# Side-chain changes in a minibinder against a phage head morphogenesis protein

The starting design was a 63-residue minibinder that laid two helices along a largely helical surface of its target, a phage head morphogenesis domain-containing protein from Mycobacteriaceae.

Target: MTSVEKFQASTDTLAAATQAQALAVYTAYQTGRLTRDQAVSLVAAVVNQFNAAAVSLADAALSAQIEQATGIPTPPTGIAPTDSTARLEKAVNTILTQDQPIPAEKIDLTRQLEDRASQPHTKEQPVESHRVEQSSEPLPEQKADELQEPPQPDTQMRIERLARSEPLETAQSATIEAMQHQPLIEGWTRQMDADPCQLCRWWWREGRIWPKEHPFQSHKGCNCQPKVVLAEKIESTMYTRSLQRDRAAARNDA

Starting design: MEEEFEELFESYMNEFFEHVELVYEISGGDVGDFFEDFKKETREFMEEIKRIFLEIFRSYRRR

Backbone model:
Amino acid sequence: MTSVEKFQASTDTLAAATQAQALAVYTAYQTGRLTRDQAVSLVAAVVNQFNAAAVSLADAALSAQIEQATGIPTPPTGIAPTDSTARLEKAVNTILTQDQPIPAEKIDLTRQLEDRASQPHTKEQPVESHRVEQSSEPLPEQKADELQEPPQPDTQMRIERLARSEPLETAQSATIEAMQHQPLIEGWTRQMDADPCQLCRWWWREGRIWPKEHPFQSHKGCNCQPKVVLAEKIESTMYTRSLQRDRAAARNDA
Amino acid sequence: MEEEFEELFESYMNEFFEHVELVYEISGGDVGDFFEDFKKETREFMEEIKRIFLEIFRSYRRR
Repeated sequence: MTSVEKFQASTDTLAAATQAQALAVYTAYQTGRLTRDQAVSLVAAVVNQFNAAAVSLADAALSAQIEQATGIPTPPTGIAPTDSTARLEKAVNTILTQDQPIPAEKIDLTRQLEDRASQPHTKEQPVESHRVEQSSEPLPEQKADELQEPPQPDTQMRIERLARSEPLETAQSATIEAMQHQPLIEGWTRQMDADPCQLCRWWWREGRIWPKEHPFQSHKGCNCQPKVVLAEKIESTMYTRSLQRDRAAARNDA
Repeated sequence: MEEEFEELFESYMNEFFEHVELVYEISGGDVGDFFEDFKKETREFMEEIKRIFLEIFRSYRRR
């Protein structure tokens, strides 16, 4: 496992822990044990805590990558978390408010059309297939109602997505920020995670070396991470010649 | 380096638990078992993350 792959495994563990704790708070809110304001405050605090850990992890892992590749002792840069819970409280508050879950009555038109249609043919006509196998719609029986009108099914998923995505994106951004303080780095390539989405494959498709100042392109849930590219791949300078001398003493670079 | 990382993690945890205690005090209530479990599980997760980080960091430095 390469050093950037080890970093990705660590950020994945961090994201999973953040998700689990945010879900615990959300569940307590849903079951009436916490007020809405308490849930907003605690989810934001959980995410902020794990974001701070992501910053420190990214800084140390970048230094470790450079040290492994060059043999030069490379302390972490010391970048600090600068975010606060306020941004996260706003995001959580928006998710829990969920402008317009569609009320059941607002969907009556759709249900009414379906009832009236009770239609023998679906609009998808192509044909008889069999294809229509389980097309018999399961009847919504009971009012299963309701009762728990579950929070919109996407509310829980939005909380989980926020909680998982935040430390992953924070790790990406913190790595780029730490690179600005590491003179041996000239740029980075996108290291894709084990299950990259189509956007990530597009952003990677050429193995492009991005300038170290370029922001990391990301989307929610993305654990692709920057993989360092060192200056020796660019040109010989006084600095890179010194590095090559030290590398010869340390053997090969990874 | 390992000590600095551990101190940083403890600082984050202390701030976090102070906040959690404030939210609990405001709750006024019958949710103390939730708050105790939540704090315990959060601490366990952070200790696991700290341990994994230190193991991976040592692996990078010893290669």

The binder's first helix followed target residues Gln38 to Ser56. Its connecting loop met target Arg33, and its second helix ran back past target Val25 and Leu14 toward Ser3 and Glu67.

All structures were computed, and every effect reflects a prediction model's rating of the interface, not a measurement. Each round altered the incumbent, the best design so far.

## Round 1

Ile49→Val/Phe53→Met/Arg61→Gln/Arg63→Tyr gave a poorer predicted binder and was dropped. In the incumbent's second helix, Ile49 had rested against target Leu14 and Phe50, Phe53 against target Leu57 and Ala60, and Arg61 had paired with target Glu67. The variant could not be placed reliably, leaving the cause unclear.

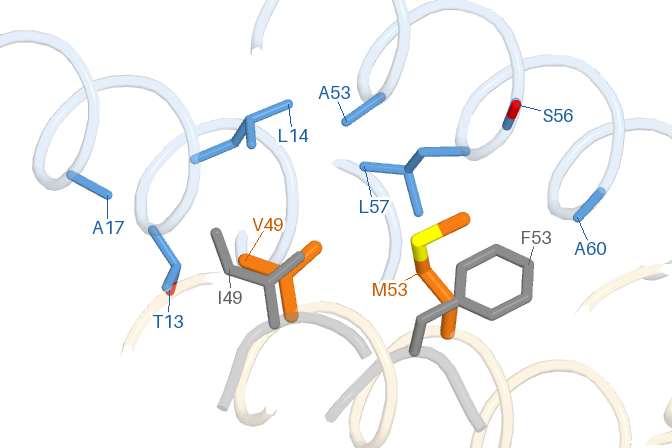
Phe53→Met and Ile49→Val near target Leu14, Leu57 and Ala60, with old side chains gray, new ones orange and target residues blue. The close-ups each come from a single predicted structure, whose polar contacts are dashed; the text follows the consensus of the predictions, so the two can differ.

## Round 2

Phe16→Leu/Glu41→Met/Met46→Phe/Arg61→Met was predicted to bind more tightly and became the incumbent. On the first helix, Leu16 preserved the contacts with target Ala45, Val46 and Gln49. On the second, Phe46 reached target Ala53 as well as Phe50, Met41 remained peripheral, and Met61 gave up the salt bridge to target Glu67. Better nonpolar fit may have outweighed that loss, but no change was isolated.

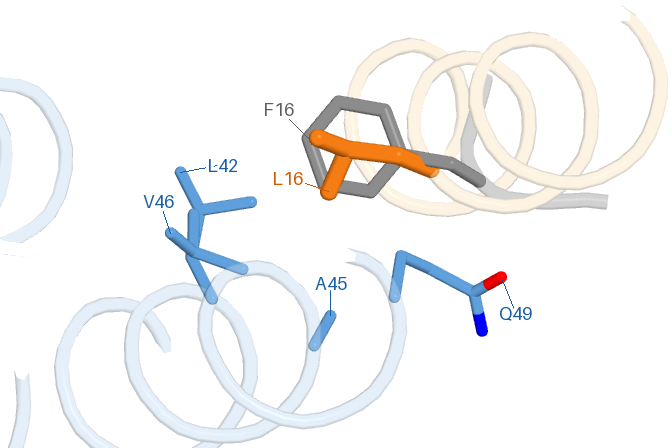
Phe16→Leu beside target Ala45, Val46 and Gln49.

## Round 3

Val31→Asn was superior by the score and was kept. In the binder's loop, valine had only leaned on target Arg33, whereas asparagine also hydrogen-bonded to its backbone and side chain. Binder Asp33 regained a salt bridge to that arginine, lost in round 2. The amide probably suited this polar site better.

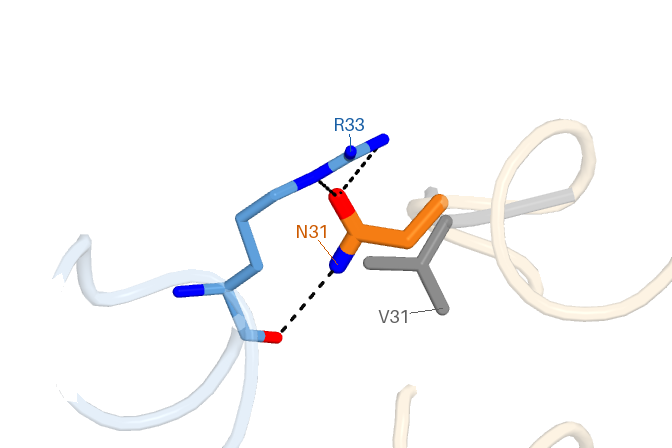
Val31→Asn beside target Arg33.

## Round 4

Phe53→Ala produced a better predicted binder and was carried forward. The second-helix ring had lain against target Leu57 and Ala60, while alanine only grazed Leu57. Binder Tyr12 recovered its packing against target Ser56, so removing bulk may have let the helices settle more comfortably.

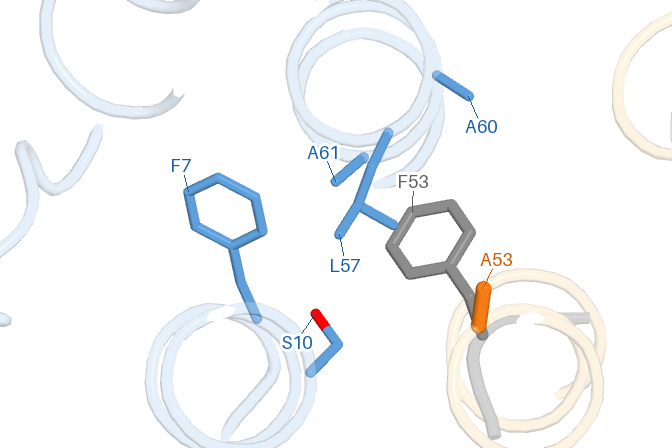
Phe53→Ala near target Leu57 and Ala60.

## Round 5

Phe5→Val/Glu15→Gln/His19→Ser/Val20→Lys was predicted to bind far more weakly and was discarded. Binder position 5 lost its hold on target Ser56, Leu57 and Ala60, and positions 15 and 19 lost hydrogen bonds to target Gln49 and Ser41, respectively. Binder Lys20 found no lasting partner. Together, these changes probably loosened the first helix.

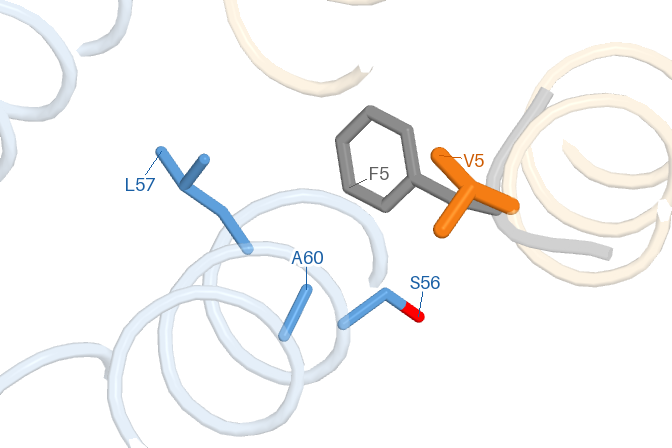
Phe5→Val near target Ser56, Leu57 and Ala60.

## Round 6

Phe9→Val/Leu16→Ile/Asn31→Leu/Asp33→Met was far inferior by the score, and the incumbent stood. The changes removed both polar partners of target Arg33 and put β-branched residues, less favorable in helices, where the first helix had met target Ala53 and Val46. Either could have mattered, but the variant had no dependable modelled placement.

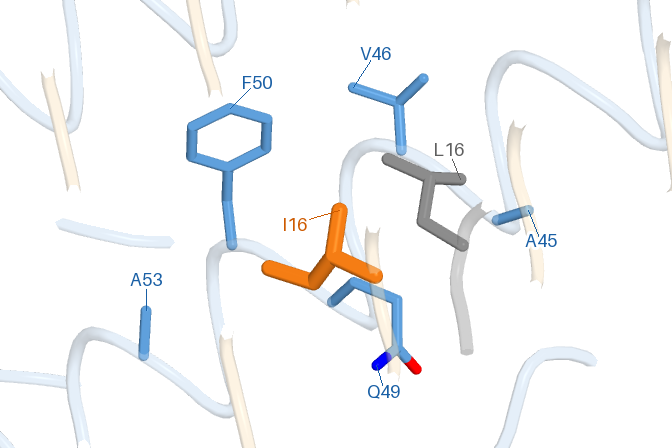
Leu16→Ile near target Ala45, Val46 and Gln49, with the variant overlaid on the earlier design's pose.

## Round 7

Phe34→Tyr/Phe46→Lys/Phe57→Leu/Tyr60→Trp, all in the second helix, made a much poorer predicted binder and was rejected. Binder Tyr34 hydrogen-bonded to the backbone of target Ala24 but left Val25, and binder Lys46 lost the contact with target Phe50. Binder Leu57 still met target Ala60, while Trp60 shifted toward target Ala64. A charge in a nonpolar patch was a plausible cause, though not tested alone.

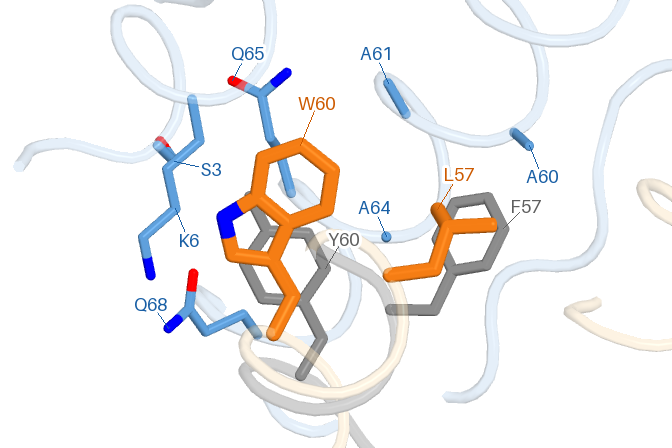
Tyr60→Trp and Phe57→Leu near target Ser3, Ala60, Ala64 and Gln68.

## Round 8

With Val23→Phe, the design was predicted to bind more weakly, so valine stayed. This first-helix position kept target Gln38 and Leu42 and added Ser41. The contacts did not explain the decline, though the ring may have been too bulky.

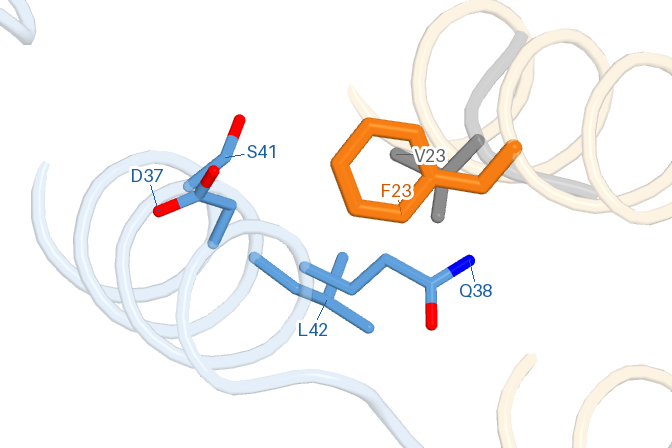
Val23→Phe beside target Gln38, Ser41 and Leu42.

## Round 9

Asp33→Ser/Phe34→Tyr/Phe35→Tyr/Phe57→His proved far inferior by the score and was set aside. The second helix lost its salt bridge to target Arg33, and binder Tyr34 no longer lay against target Ala24 and Val25. Binder Tyr35 and His57 merely brushed their former partners, target Leu34 and Ala60. More polar rings probably fitted these nonpolar surfaces poorly, although the missing charge could also have contributed.

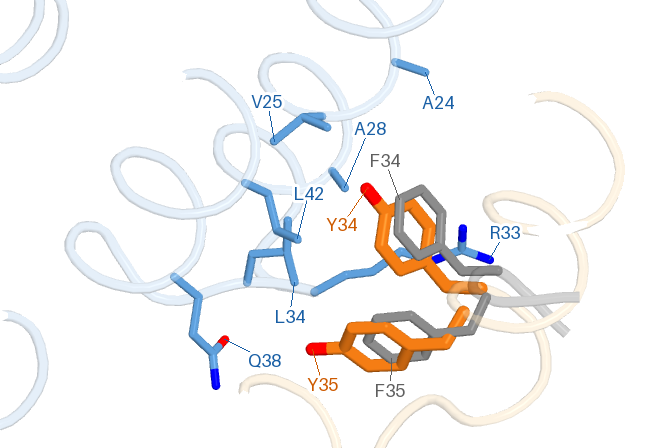
Phe34→Tyr and Phe35→Tyr near target Val25, Ala28 and Leu34.

## Round 10

Phe9→Tyr/His19→Lys/Ile52→Leu/Tyr60→Phe yielded a better predicted binder, the new incumbent. Binder Tyr9 stayed against target Ala53 and added a hydrogen bond to its backbone. Binder Lys19 kept target Ala45 but lost the bond to Ser41, and binder Leu52 retained target Ser10 and Thr13. Binder Phe60 extended its contact from target Gln68 to Glu67 and Gly71. The gain could not be assigned to one change.

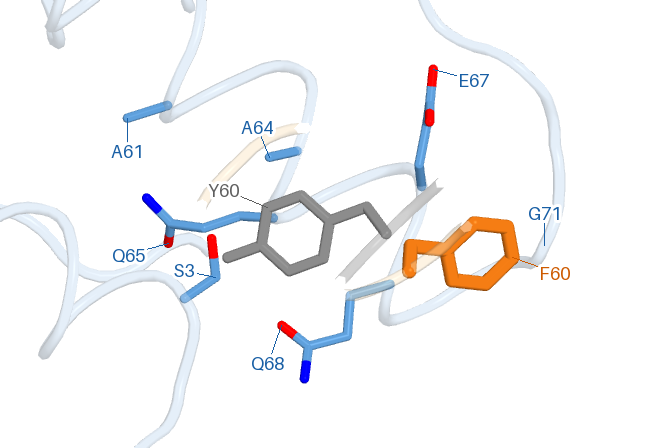
Tyr60→Phe near target Glu67, Gln68 and Gly71.

## Round 11

Phe45→Asn left predicted binding about the same and was not adopted. The second-helix ring had covered target Ala17, Ala20 and Gln21. Asparagine met target Ala17 and Phe50 and hydrogen-bonded to Gln21, perhaps offsetting the lost nonpolar surface.

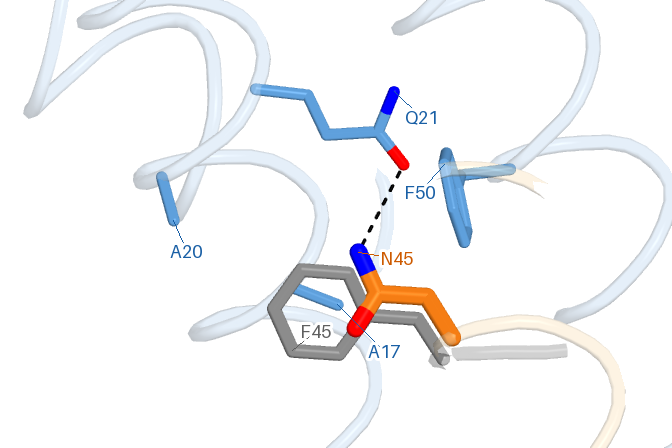
Phe45→Asn among target Ala17, Ala20, Gln21 and Phe50.

## Round 12

Glu15→Arg was comparable by the score, so the incumbent remained. The first helix's hydrogen bond from this position to target Gln49 gave way to a glancing contact, suggesting that it had contributed little.

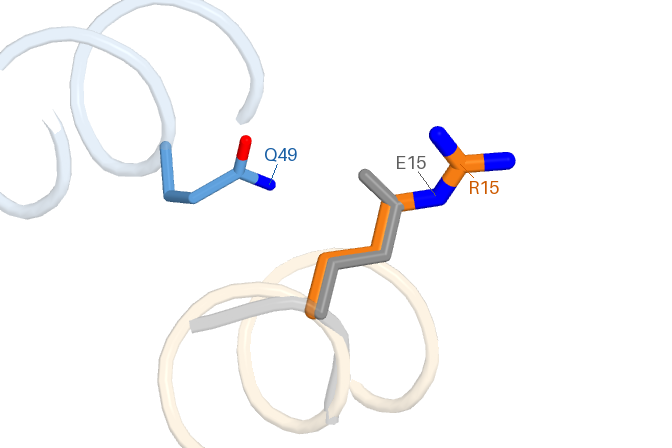
Glu15→Arg beside target Gln49.

## Round 13

Glu15→Lys was predicted to bind about as tightly and was not kept. Again the bond to target Gln49 disappeared. Tolerance of both charge reversals suggested a position largely exposed to solvent.

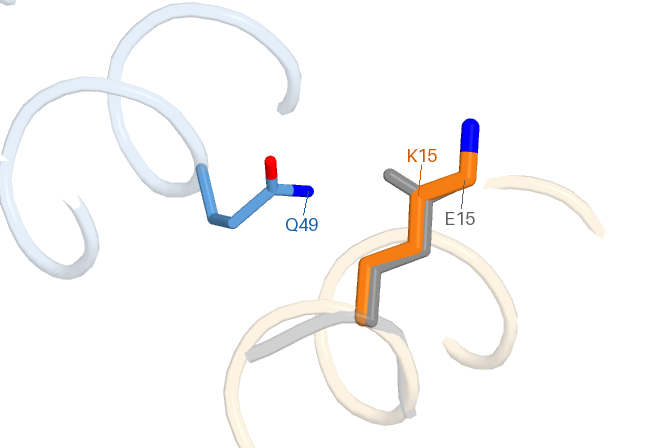
Glu15→Lys beside target Gln49.

## Round 14

Glu48→Ala gave an equivalent predicted binder and was passed over. This second-helix glutamate had only skimmed target Thr13, so shortening it probably removed little of value.

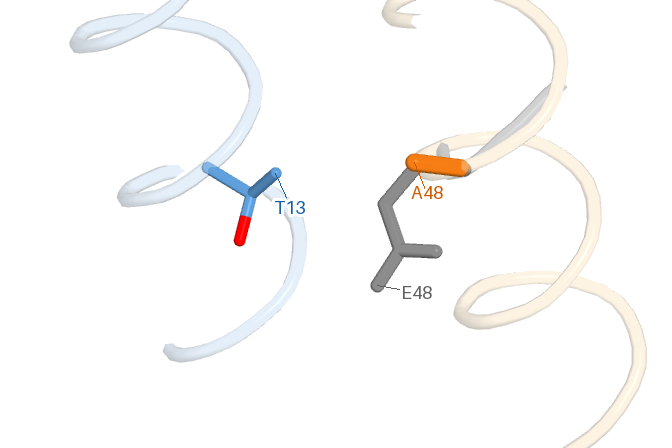
Glu48→Ala near target Thr13.

## Round 15

Asp37→Glu made no appreciable difference to the score, and the incumbent held. Neither acidic side chain engaged the target consistently from this second-helix position.

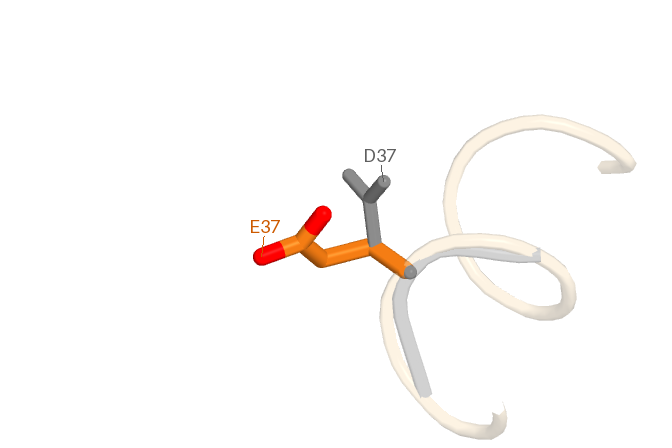
Asp37→Glu, with no target residue near enough to draw.

## The final design and what the target favors

The round 10 design was best overall, with a confidently modelled interface, and was predicted to bind far more tightly than the start. It combined the changes from rounds 2, 3, 4 and 10.

Final design: MEEEFEELYESYMNELFEKVELVYEISGGDNGDFFEDFKKMTREFFEEIKRLALEIFRSFMRR

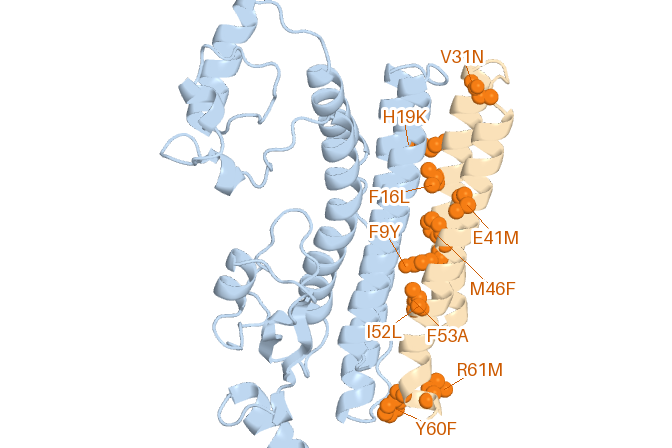
The final complex, with the target pale blue, the binder pale orange and side chains differing from the start as orange spheres.

The predictions favored a mostly nonpolar binder face: Phe5, Tyr9, Tyr12, Leu16 and Val23 on the first helix, and Phe34, Phe35, Phe38, Phe46, Ile49, Leu52, Ile56, Phe57 and Phe60 on the second. Polar links completed it, from binder Asn31 and Asp33 to target Arg33, binder Tyr12 to target Ser56, and binder Thr42 to target Gln21. Most of these assignments rested on contacts or grouped changes.

Single changes gave the clearest guidance, favoring an amide at binder position 31, alanine over phenylalanine at 53, and valine over phenylalanine at 23. Positions 15, 37, 45 and 48 tolerated the substitutions tried. Less directly, the predictions argued against shrinking binder positions 5 and 9, placing a charge at 46, using more polar rings at 34, 35 and 57, or removing the polar partners of target Arg33.